Much of the surface this binder had to cover was helical, with glutamate side chains scattered among hydrophobic ones. That poses a chemical problem: greasy groups favor burial, while carboxylates are costly to strip of water unless they receive polar partners. The target was a DUF3764 domain-containing protein from Alphaproteobacteria, possibly just one domain of it, and the binder was a 125-residue nanobody. None of these binders was made or assayed, so every structure and outcome here is a prediction.

Target sequence: MIATFSFKISNSFDEWAAFYDNDISEKKDLLESLSIKPMFRASNVDAPDEVIICWETPNREIIEEFMAQNEANIAQSGHIIESTTLKFFQHS

Starting nanobody: QVQLVESGGGLVQAGGSLRLACIASGRTSSIFATAWFRQAPGKEREFVAAITRVLGFTYYGESVKGRFTISRDNAKNTVYLQMNRLKPEDTAVYFCAAAVRFTFGAHLEERYDFWGQGTQVTVSS

This is the structural model for those sequences.
């Protein structure tokens, strides 16, 4: 199952991405234990303060609970919490 | 539809312990997180603790960290609040609440969709 998060950032993409990449690296073992696989991060070419991240997850509950647990780190990254849209996609 | 019933409230001496239970019924598999809030007379409702249903991540209000422990038994659809080293300041009506969708801000009462009727906890000095 694919989860996408779309959100606005209050800093630059490079600053946000540096925080994101470090956080993913520090949580590598936890993500593996939950079978969560980070796939990519990108900025919107027409709205550079908009970011999308894409993760593979076993189900929606695991990714939802992980993201709720990670809220404090997310708030420090420049991610504007209130702007977050979470969507789930199935592989055909 | 989720229904919540609290139990375990009562009168206890300062320094004592009490265990609250929140029993959920209805569409309990739709629950994302369960929380305890409390309200003392003349005060605003205060976040106490929360736990997520599937992975069991926990959150605590600053005033209760290290003294209270939230836990769950999914087989019984029950969430517990173990309250140790109770103080007179812990005197309040304790409410169980359930969120049925993902949300940030586990400490914010507006994130919770279903509420119990509350149980009184009184801590005497």
């Amino acid at each position: 199952m694919i989860a996408t998060f779309s959100f606005k950032i209050s800093n630059s993409f490079d600053e946000w991405a540096a925080f994101y990449d470090n956080d993913i690296s520090e949580k590598k073992d936890l993500l593996e234990s939950l079978s969560i696989k980070p796939m990519f991060r990108a900025s919107n070419v027409d709205a550079p303060d908009e970011v999308i991240i894409c993760w593979e997850t076993p189900n929606r509950e695991i990714i939802e609970e992980f993201m709720a647990q990670n809220e404090a780190n997310i708030a420090q990254s420049g991610h504007i919490i209130e702007s977050t849209t979470l969507k789930f996609f199935q592989h055909s | 539809q989720v229904q919540l019933v609290e139990s375990g409230g009562g009168l206890v001496q300062a320094g004592g312990s009490l265990r609250l239970a929140c029993i959920a019924s209805g569409r309990t598999s739709s629950i994302f997180a369960t929380a305890w809030f409390r309200q003392a007379p003349g005060k605003e409702r205060e976040f106490v603790a929360a736990i997520t249903r599937v992975l069991g991540f926990t959150y605590y209000g600053e005033s209760v960290k290290g003294r209270f422990t939230i836990s769950r038994d999914n087989a019984k659809n029950t969430v517990y609040l173990q309250m140790n080293r109770l103080k007179p300041e812990d005197t309040a009506v304790y409410f169980c609440a359930a969120a049925v969708r993902f949300t940030f801000g586990a400490h914010l009462e507006e994130r919770y969709d279903f509420w119990g009727q509350g149980t009184q906890v009184t801590v005497s000095s």

Residues are numbered sequentially along each chain, not by an antibody scheme. The nanobody initially met the target through Phe32 in CDR1, a stretch of CDR2 from Thr52 to Tyr59, and Phe102, Phe104 and Gly105 in CDR3. Each variant was built on the best design so far and compared with it.

## Variant 1: p.Tyr59Ile

The binder's Tyr59, in CDR2, lay against target Gln69 and hydrogen-bonded to the backbone of Ala68 and Gln69. With p.Tyr59Ile, predicted affinity was about unchanged, and the starting design stayed. Isoleucine only grazed those residues, so the tyrosine's bonds seemed dispensable here, perhaps offset by a new contact between binder Phe57 and target Phe66.

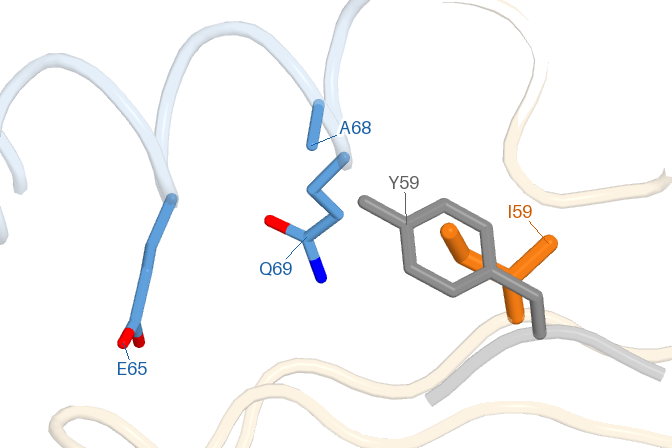
The p.Tyr59Ile change near target Glu65, Ala68 and Gln69, with the old side chain gray, the new one orange and target residues blue. The close-ups each come from a single predicted structure, whose polar contacts are dashed; some don't hold up in repeat predictions, and the text doesn't count them.

## Variant 2: p.Phe32Leu

In CDR1, p.Phe32Leu replaced a ring resting on target Glu64, Glu65 and Ala68. The modelled interaction got weaker. Leucine touched Glu61 and Glu64 but no longer reached Glu65 or Ala68, suggesting that a broad, flat ring covered this helix face better.

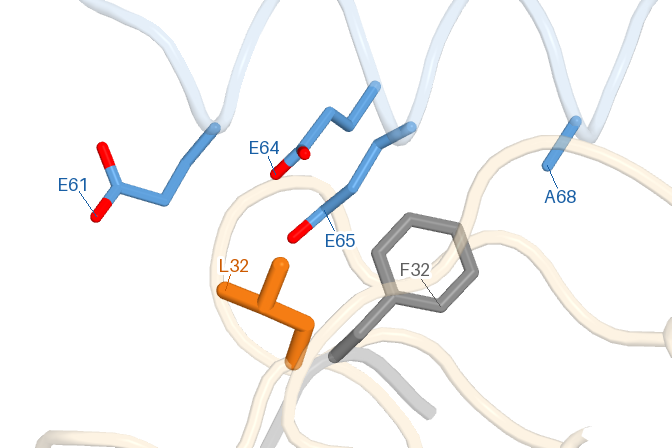
The p.Phe32Leu change beside target Glu61, Glu64, Glu65 and Ala68.

## Variant 3: p.Ser29Asp and p.Ala106Ile

This variant combined p.Ser29Asp in CDR1, where serine had no lasting contact with the target, and p.Ala106Ile in CDR3, where alanine just brushed target Glu71. Predicted affinity rose, and both changes were carried forward. Asp29 still sat clear of the target, and Ile106 still only brushed Glu71. The contacts did not explain the gain, and neither change could be credited alone.

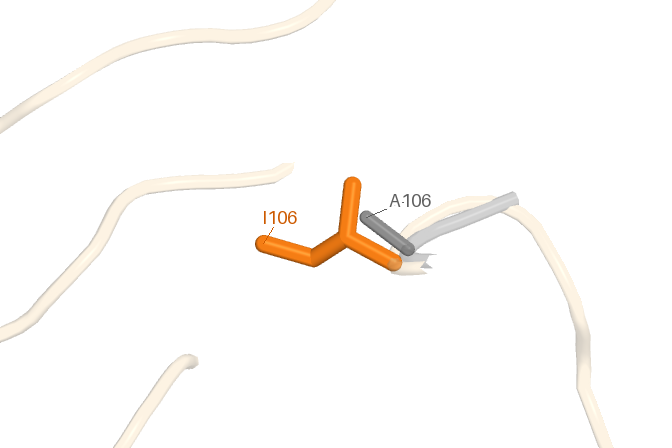
The p.Ala106Ile change, with no target residue near enough to be drawn.

## Variant 4: p.Tyr59Leu

Binder Tyr59, now hydrogen-bonded to target Gln69, including its backbone, underwent p.Tyr59Leu. This variant was inferior by the score. Leucine kept no persistent target contact, and binder Phe104 lost target Ile74. Since isoleucine had been tolerated without hydrogen bonds, their loss was probably not the whole reason; side-chain shape or the different parent design may have mattered.

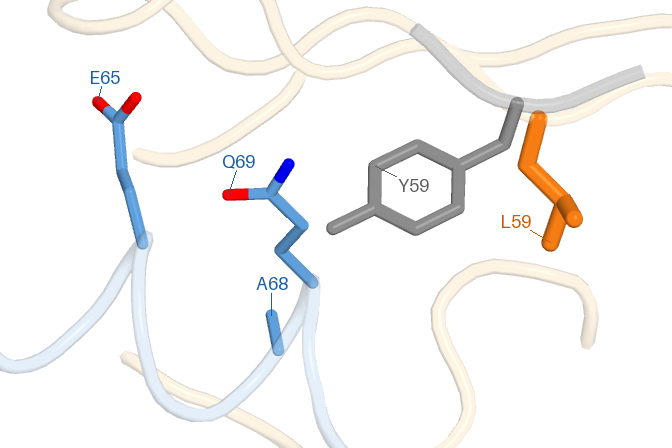
The p.Tyr59Leu change with target Glu65, Ala68 and Gln69.

## Variant 5: p.Phe102Ile

The CDR3 change p.Phe102Ile removed a ring nestled among target Glu64, Met67, Ala68 and Leu86. By the model, the variant was far less likely to bind. It could not be placed reliably on the target, so its contacts were unknown. A shorter, branched side chain plausibly could not span from the helix to Leu86 on the strand.

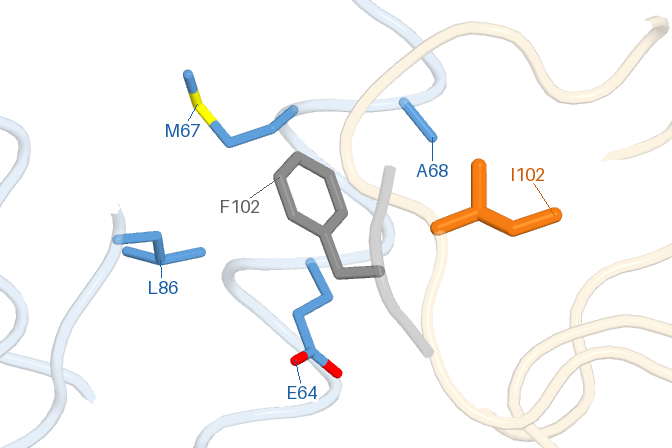
The p.Phe102Ile change with target Glu64, Met67, Ala68 and Leu86.

## Variant 6: p.Thr52Phe

Thr52 in CDR2 touched and hydrogen-bonded to target Glu65 before p.Thr52Phe. Predicted affinity fell. The ring reached Glu65, Ala68 and Gln69, but binder Arg53 lost its salt bridge to target Glu61, and binder Phe57 came off Glu65. Extra bulk probably displaced neighbors: a residue can gain contacts while the interface suffers.

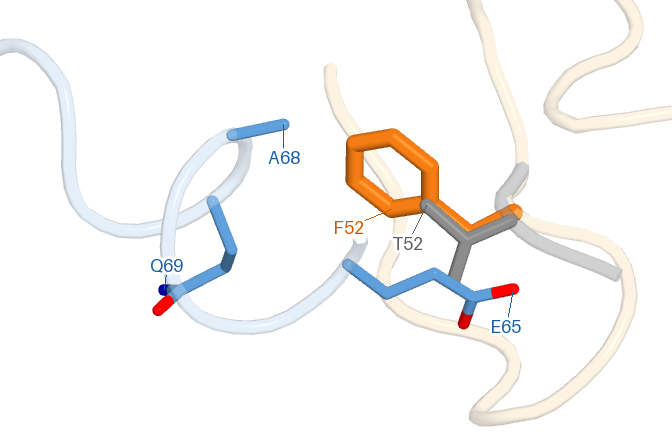
The p.Thr52Phe change beside target Glu65, Ala68 and Gln69.

## Variant 7: p.Phe104Tyr

With p.Phe104Tyr, a hydroxyl was added to the CDR3 ring that sat among target Met67, Glu71, Ile74, Ile81 and Thr84. The modelled interaction became much weaker. Tyrosine kept Met67, Glu71 and Ile81 but lost Ile74 and Thr84. This largely hydrophobic patch likely offered the hydroxyl no good partner, forcing the ring to sit differently.

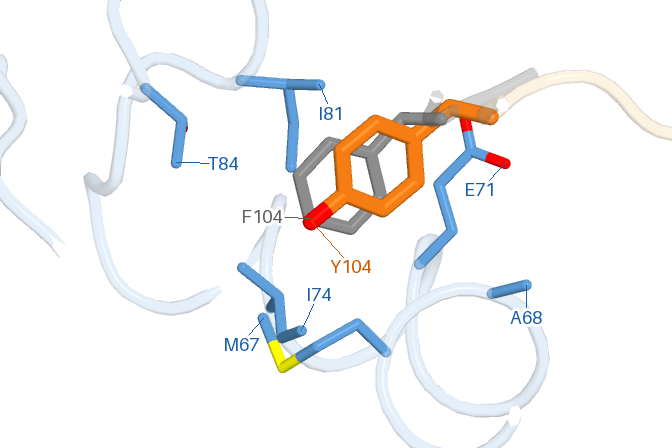
The p.Phe104Tyr change among target Met67, Ala68, Glu71, Ile74, Ile81 and Thr84.

## Variant 8: p.Phe104Trp

The change p.Phe104Trp put a larger ring system at the same position, where phenylalanine touched target Met67, Glu71, Ile74, Ile81 and Thr84. The result was about level by the score, and phenylalanine was retained. Tryptophan preserved all those contacts and hydrogen-bonded to the Ile81 backbone. The patch apparently had room for it, and could accept a polar group that found a partner.

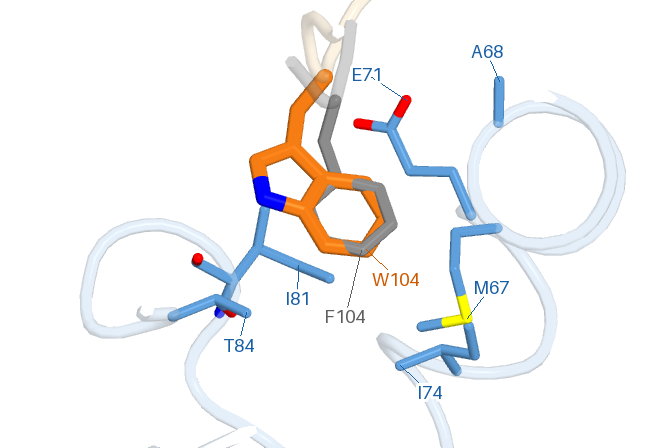
The p.Phe104Trp change among target Met67, Ala68, Glu71, Ile74, Ile81 and Thr84.

## Variant 9: p.Phe57Ser

Binder Phe57, in CDR2, leaned on target Glu65 and Gln69. After p.Phe57Ser, the model judged the nanobody less likely to bind. Serine scarcely reached Gln69, and binder Leu55 lost target Leu34. The ring may have both covered the helix and braced its own loop.

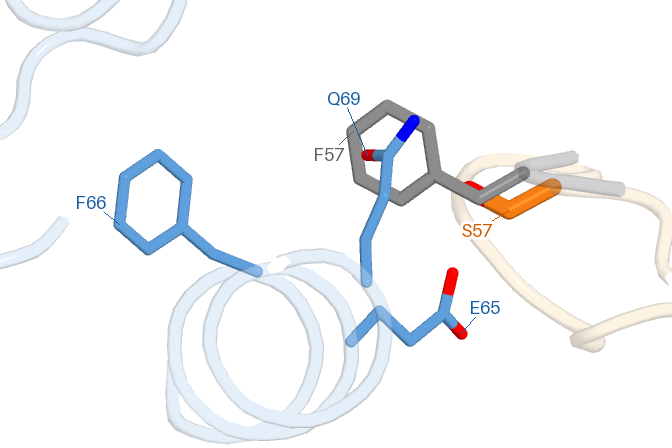
The p.Phe57Ser change near target Glu65, Phe66 and Gln69.

## Variant 10: p.Arg53Asn

In CDR2, p.Arg53Asn replaced an arginine that formed a salt bridge with target Glu61 and a backbone hydrogen bond to Glu65. Predicted affinity dropped. Asparagine kept the backbone bond but not the bridge. Losing a positive charge beside such an acidic helix was a likely cost.

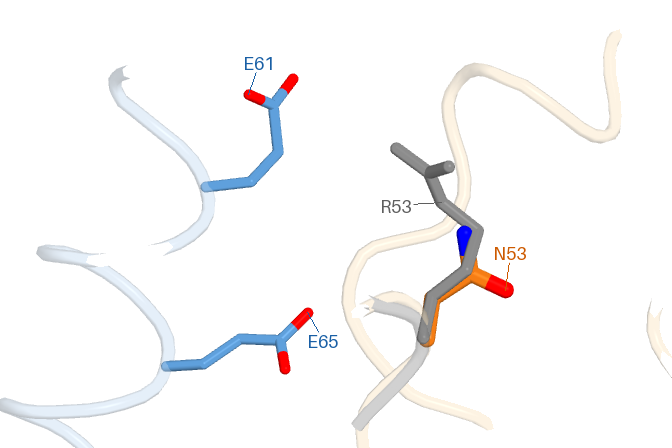
The p.Arg53Asn change with target Glu61 and Glu65.

## Variant 11: p.Thr52Tyr and p.Gly105Ala

Here p.Thr52Tyr replaced the threonine bonded to target Glu65, while p.Gly105Ala altered a CDR3 glycine whose backbone bonded to target Glu71. The pair was far inferior by the score. Ala105 kept its bond, and Tyr52 touched Glu65, Ala68 and Gln69. However, binder Phe57 left Glu65, and Tyr59 lost its bond to the Gln69 backbone. This resembled the crowding suspected with Phe52, though the alanine may also have contributed.

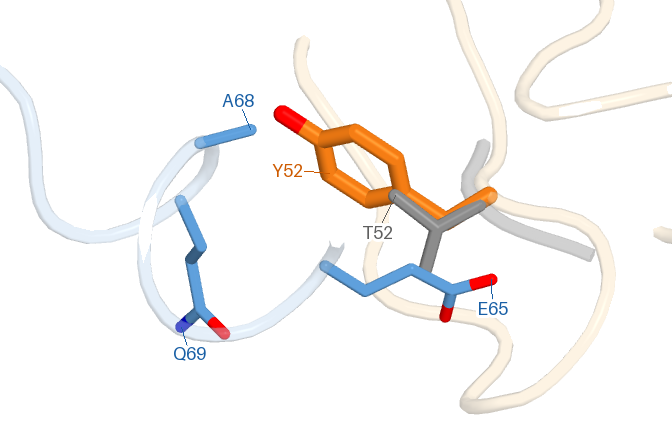
The p.Thr52Tyr change beside target Glu65, Ala68 and Gln69.

## Variant 12: p.Phe32Gln

The change p.Phe32Gln put an amide where the CDR1 ring had covered target Glu64, Glu65 and Ala68. Predicted affinity fell sharply. Glutamine touched Glu61 and hydrogen-bonded to Glu64, but the interface shifted. Binder Phe102 lost Glu64 and Met67, the Arg53 salt bridge disappeared, and binder Arg101 approached the like-charged target Arg60. As with leucine, the ring's coverage seemed hard to replace, even with a hydrogen bond.

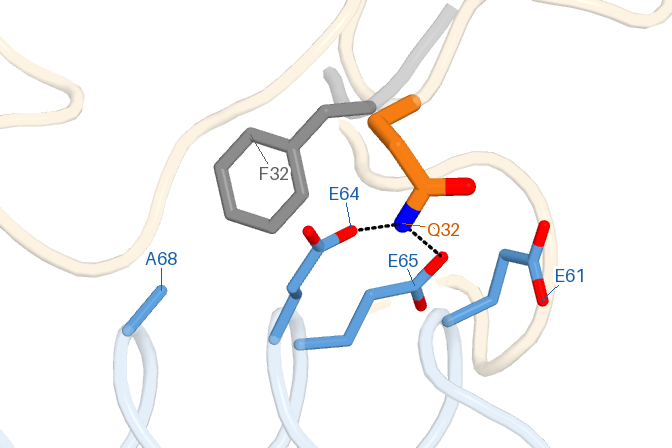
The p.Phe32Gln change beside target Glu61, Glu64, Glu65 and Ala68.

## Variant 13: p.Thr52Asn

Binder Thr52, with its contact and hydrogen bond to target Glu65, was altered by p.Thr52Asn. The modelled interaction got stronger, making this the best design so far. Asparagine lay against Glu65 without the hydrogen bond, and binder Val54 regained a contact with that glutamate. The aromatic replacements had restored it too, so it could not explain the gain alone. A compact polar residue may simply have fitted without disturbing its neighbors.

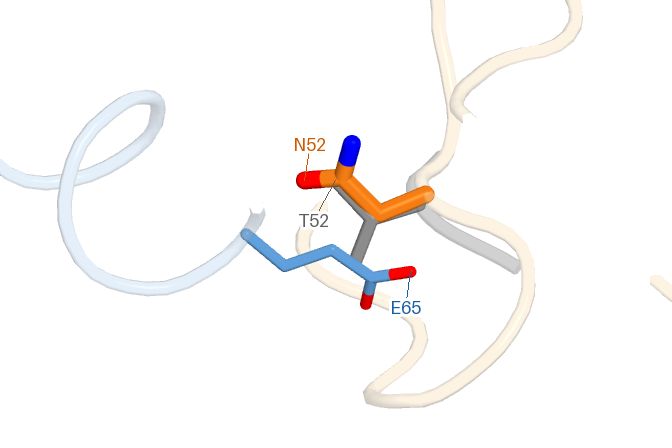
The p.Thr52Asn change next to target Glu65.

## Variant 14: p.Leu55Phe and p.Thr103Arg

This variant paired p.Leu55Phe in CDR2 with p.Thr103Arg in CDR3. Leucine had touched target Leu34, Ile62 and Glu65, also bonding to Glu65 through its backbone, while threonine had skimmed Ala68. The model made binding much less likely. Phe55 lost Leu34, binder Val54 came off Glu65, and Arg103 found no stable partner. The ring may have been too bulky, but the two effects could not be separated.

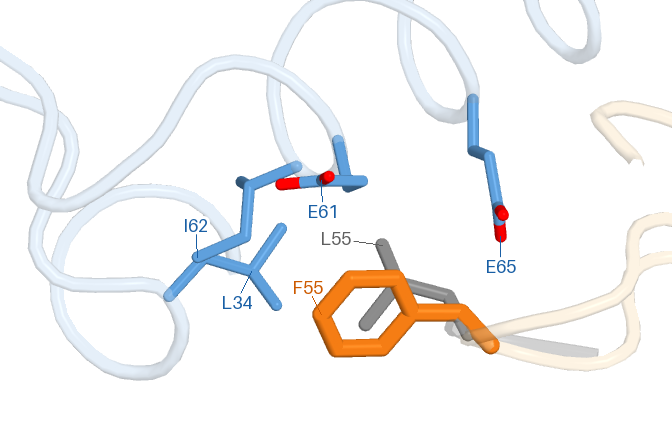
The p.Leu55Phe change with target Leu34, Glu61, Ile62 and Glu65.

## Variant 15: p.Arg53Ser

At this stage binder Arg53 showed only its backbone hydrogen bond to target Glu65. The change p.Arg53Ser proved inferior by the score. Serine kept that bond, so direct contacts did not account for the decline. Longer-range attraction between arginine and the acidic helix would fit both this result and the asparagine one.

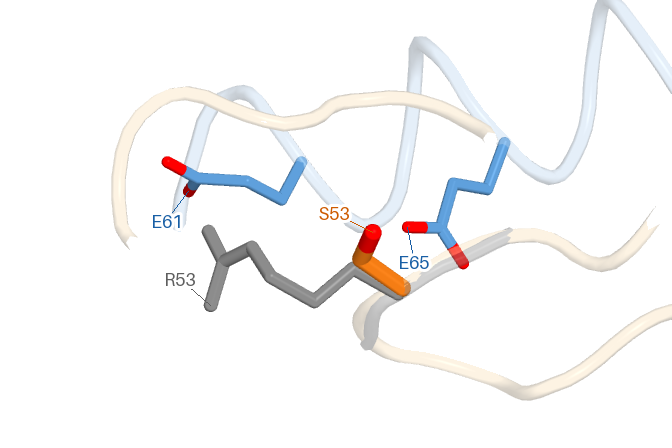
The p.Arg53Ser change with target Glu61 and Glu65.

## Variant 16: p.Phe104Leu

The change p.Phe104Leu replaced the CDR3 ring contacting target Met67, Ala68, Glu71, Ile74, Ile81 and Thr84. Predicted affinity fell steeply. Leucine retained only Met67, Glu71 and Ile81, and binder Phe102 lost Ala68. Like tyrosine, and unlike tryptophan, it missed Ile74 and Thr84, suggesting that filling the whole patch mattered more than hydrophobicity alone.

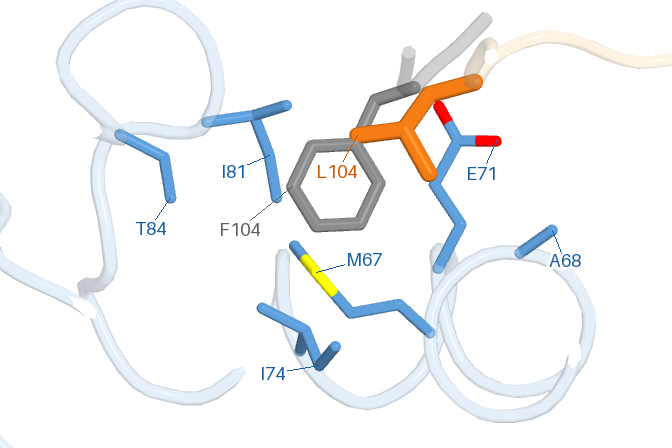
The p.Phe104Leu change among target Met67, Ala68, Glu71, Ile74, Ile81 and Thr84.

## Variant 17: p.Phe57Thr and p.Ile106Asn

Together, p.Phe57Thr removed the CDR2 ring on target Glu65 and Gln69, and p.Ile106Asn replaced a CDR3 residue in marginal contact with Glu71. The variant was far less likely to bind, by the model, which settled on no dependable arrangement of the complex. Losing the ring was a plausible cause, given the serine result, but Asn106 could have shared the responsibility.

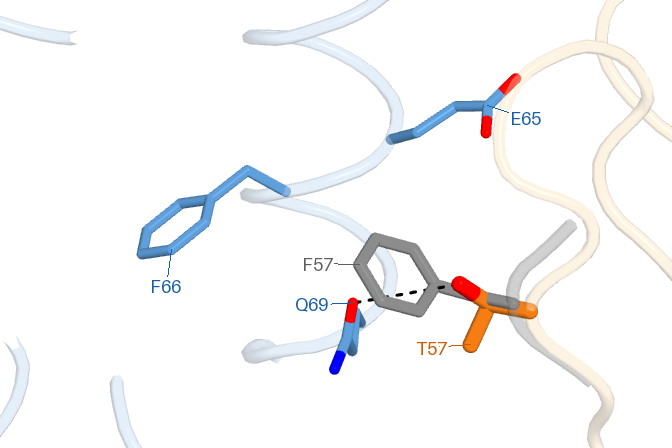
The p.Phe57Thr change near target Glu65, Phe66 and Gln69.

## Variant 18: p.Leu55Ile

With p.Leu55Ile, an isomer replaced the CDR2 leucine that touched target Leu34, Ile62 and Glu65 and made a backbone hydrogen bond to Glu65. Predicted affinity rose, and the change was kept. Isoleucine had the same partners, leaving the gain unexplained by contacts. Branching nearer the backbone may have improved the fit or steadied the loop.

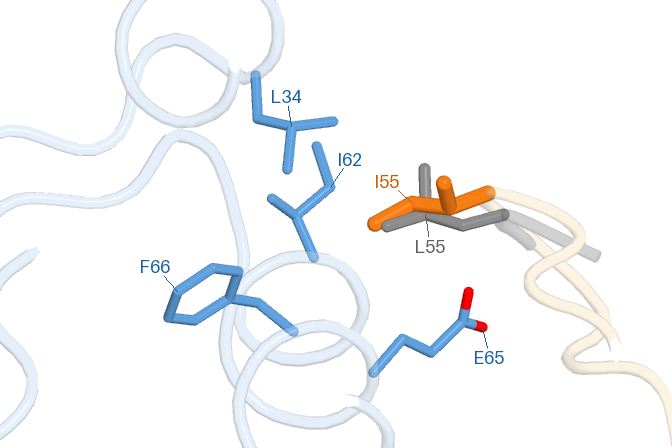
The p.Leu55Ile change with target Leu34, Ile62, Glu65 and Phe66.

## The resulting design

The best design overall carried p.Ser29Asp, p.Thr52Asn, p.Leu55Ile and p.Ala106Ile. It was far superior to the start by the score, and its interface was predicted with confidence.

Final sequence: QVQLVESGGGLVQAGGSLRLACIASGRTDSIFATAWFRQAPGKEREFVAAINRVIGFTYYGESVKGRFTISRDNAKNTVYLQMNRLKPEDTAVYFCAAAVRFTFGIHLEERYDFWGQGTQVTVSS

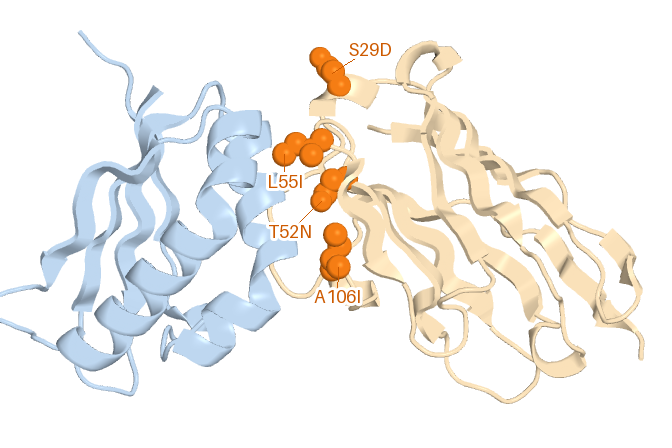
The whole final complex, with the target pale blue, the binder pale orange and side chains that differ from the start as orange spheres.

## What this target wants

The predictions favored aromatic rings at the heart of the interface: binder Phe32 over target Glu64, Glu65 and Ala68, Phe57 against Glu65 and Gln69, and Phe102 between the helix and Leu86. Binder position 104 called for phenylalanine or tryptophan, reaching target Ile74 and Thr84 as well as Met67 and Ile81.

Around target Glu65, which received backbone hydrogen bonds from CDR2, the model preferred compact, polar asparagine at binder position 52, positively charged arginine at 53 and aliphatic isoleucine at 55. Tyr59 could be exchanged for isoleucine in the starting design, though leucine later fared worse. Asp29 and Ile106 were favored only as a pair, for unclear reasons.

The predictions argued against shrinking the central rings, adding a hydroxyl to Phe104, crowding position 52 with an aromatic, or removing the charge at 53. A new hydrogen bond was no guarantee of higher predicted affinity, and the favored changes were those that left the existing ring contacts in place.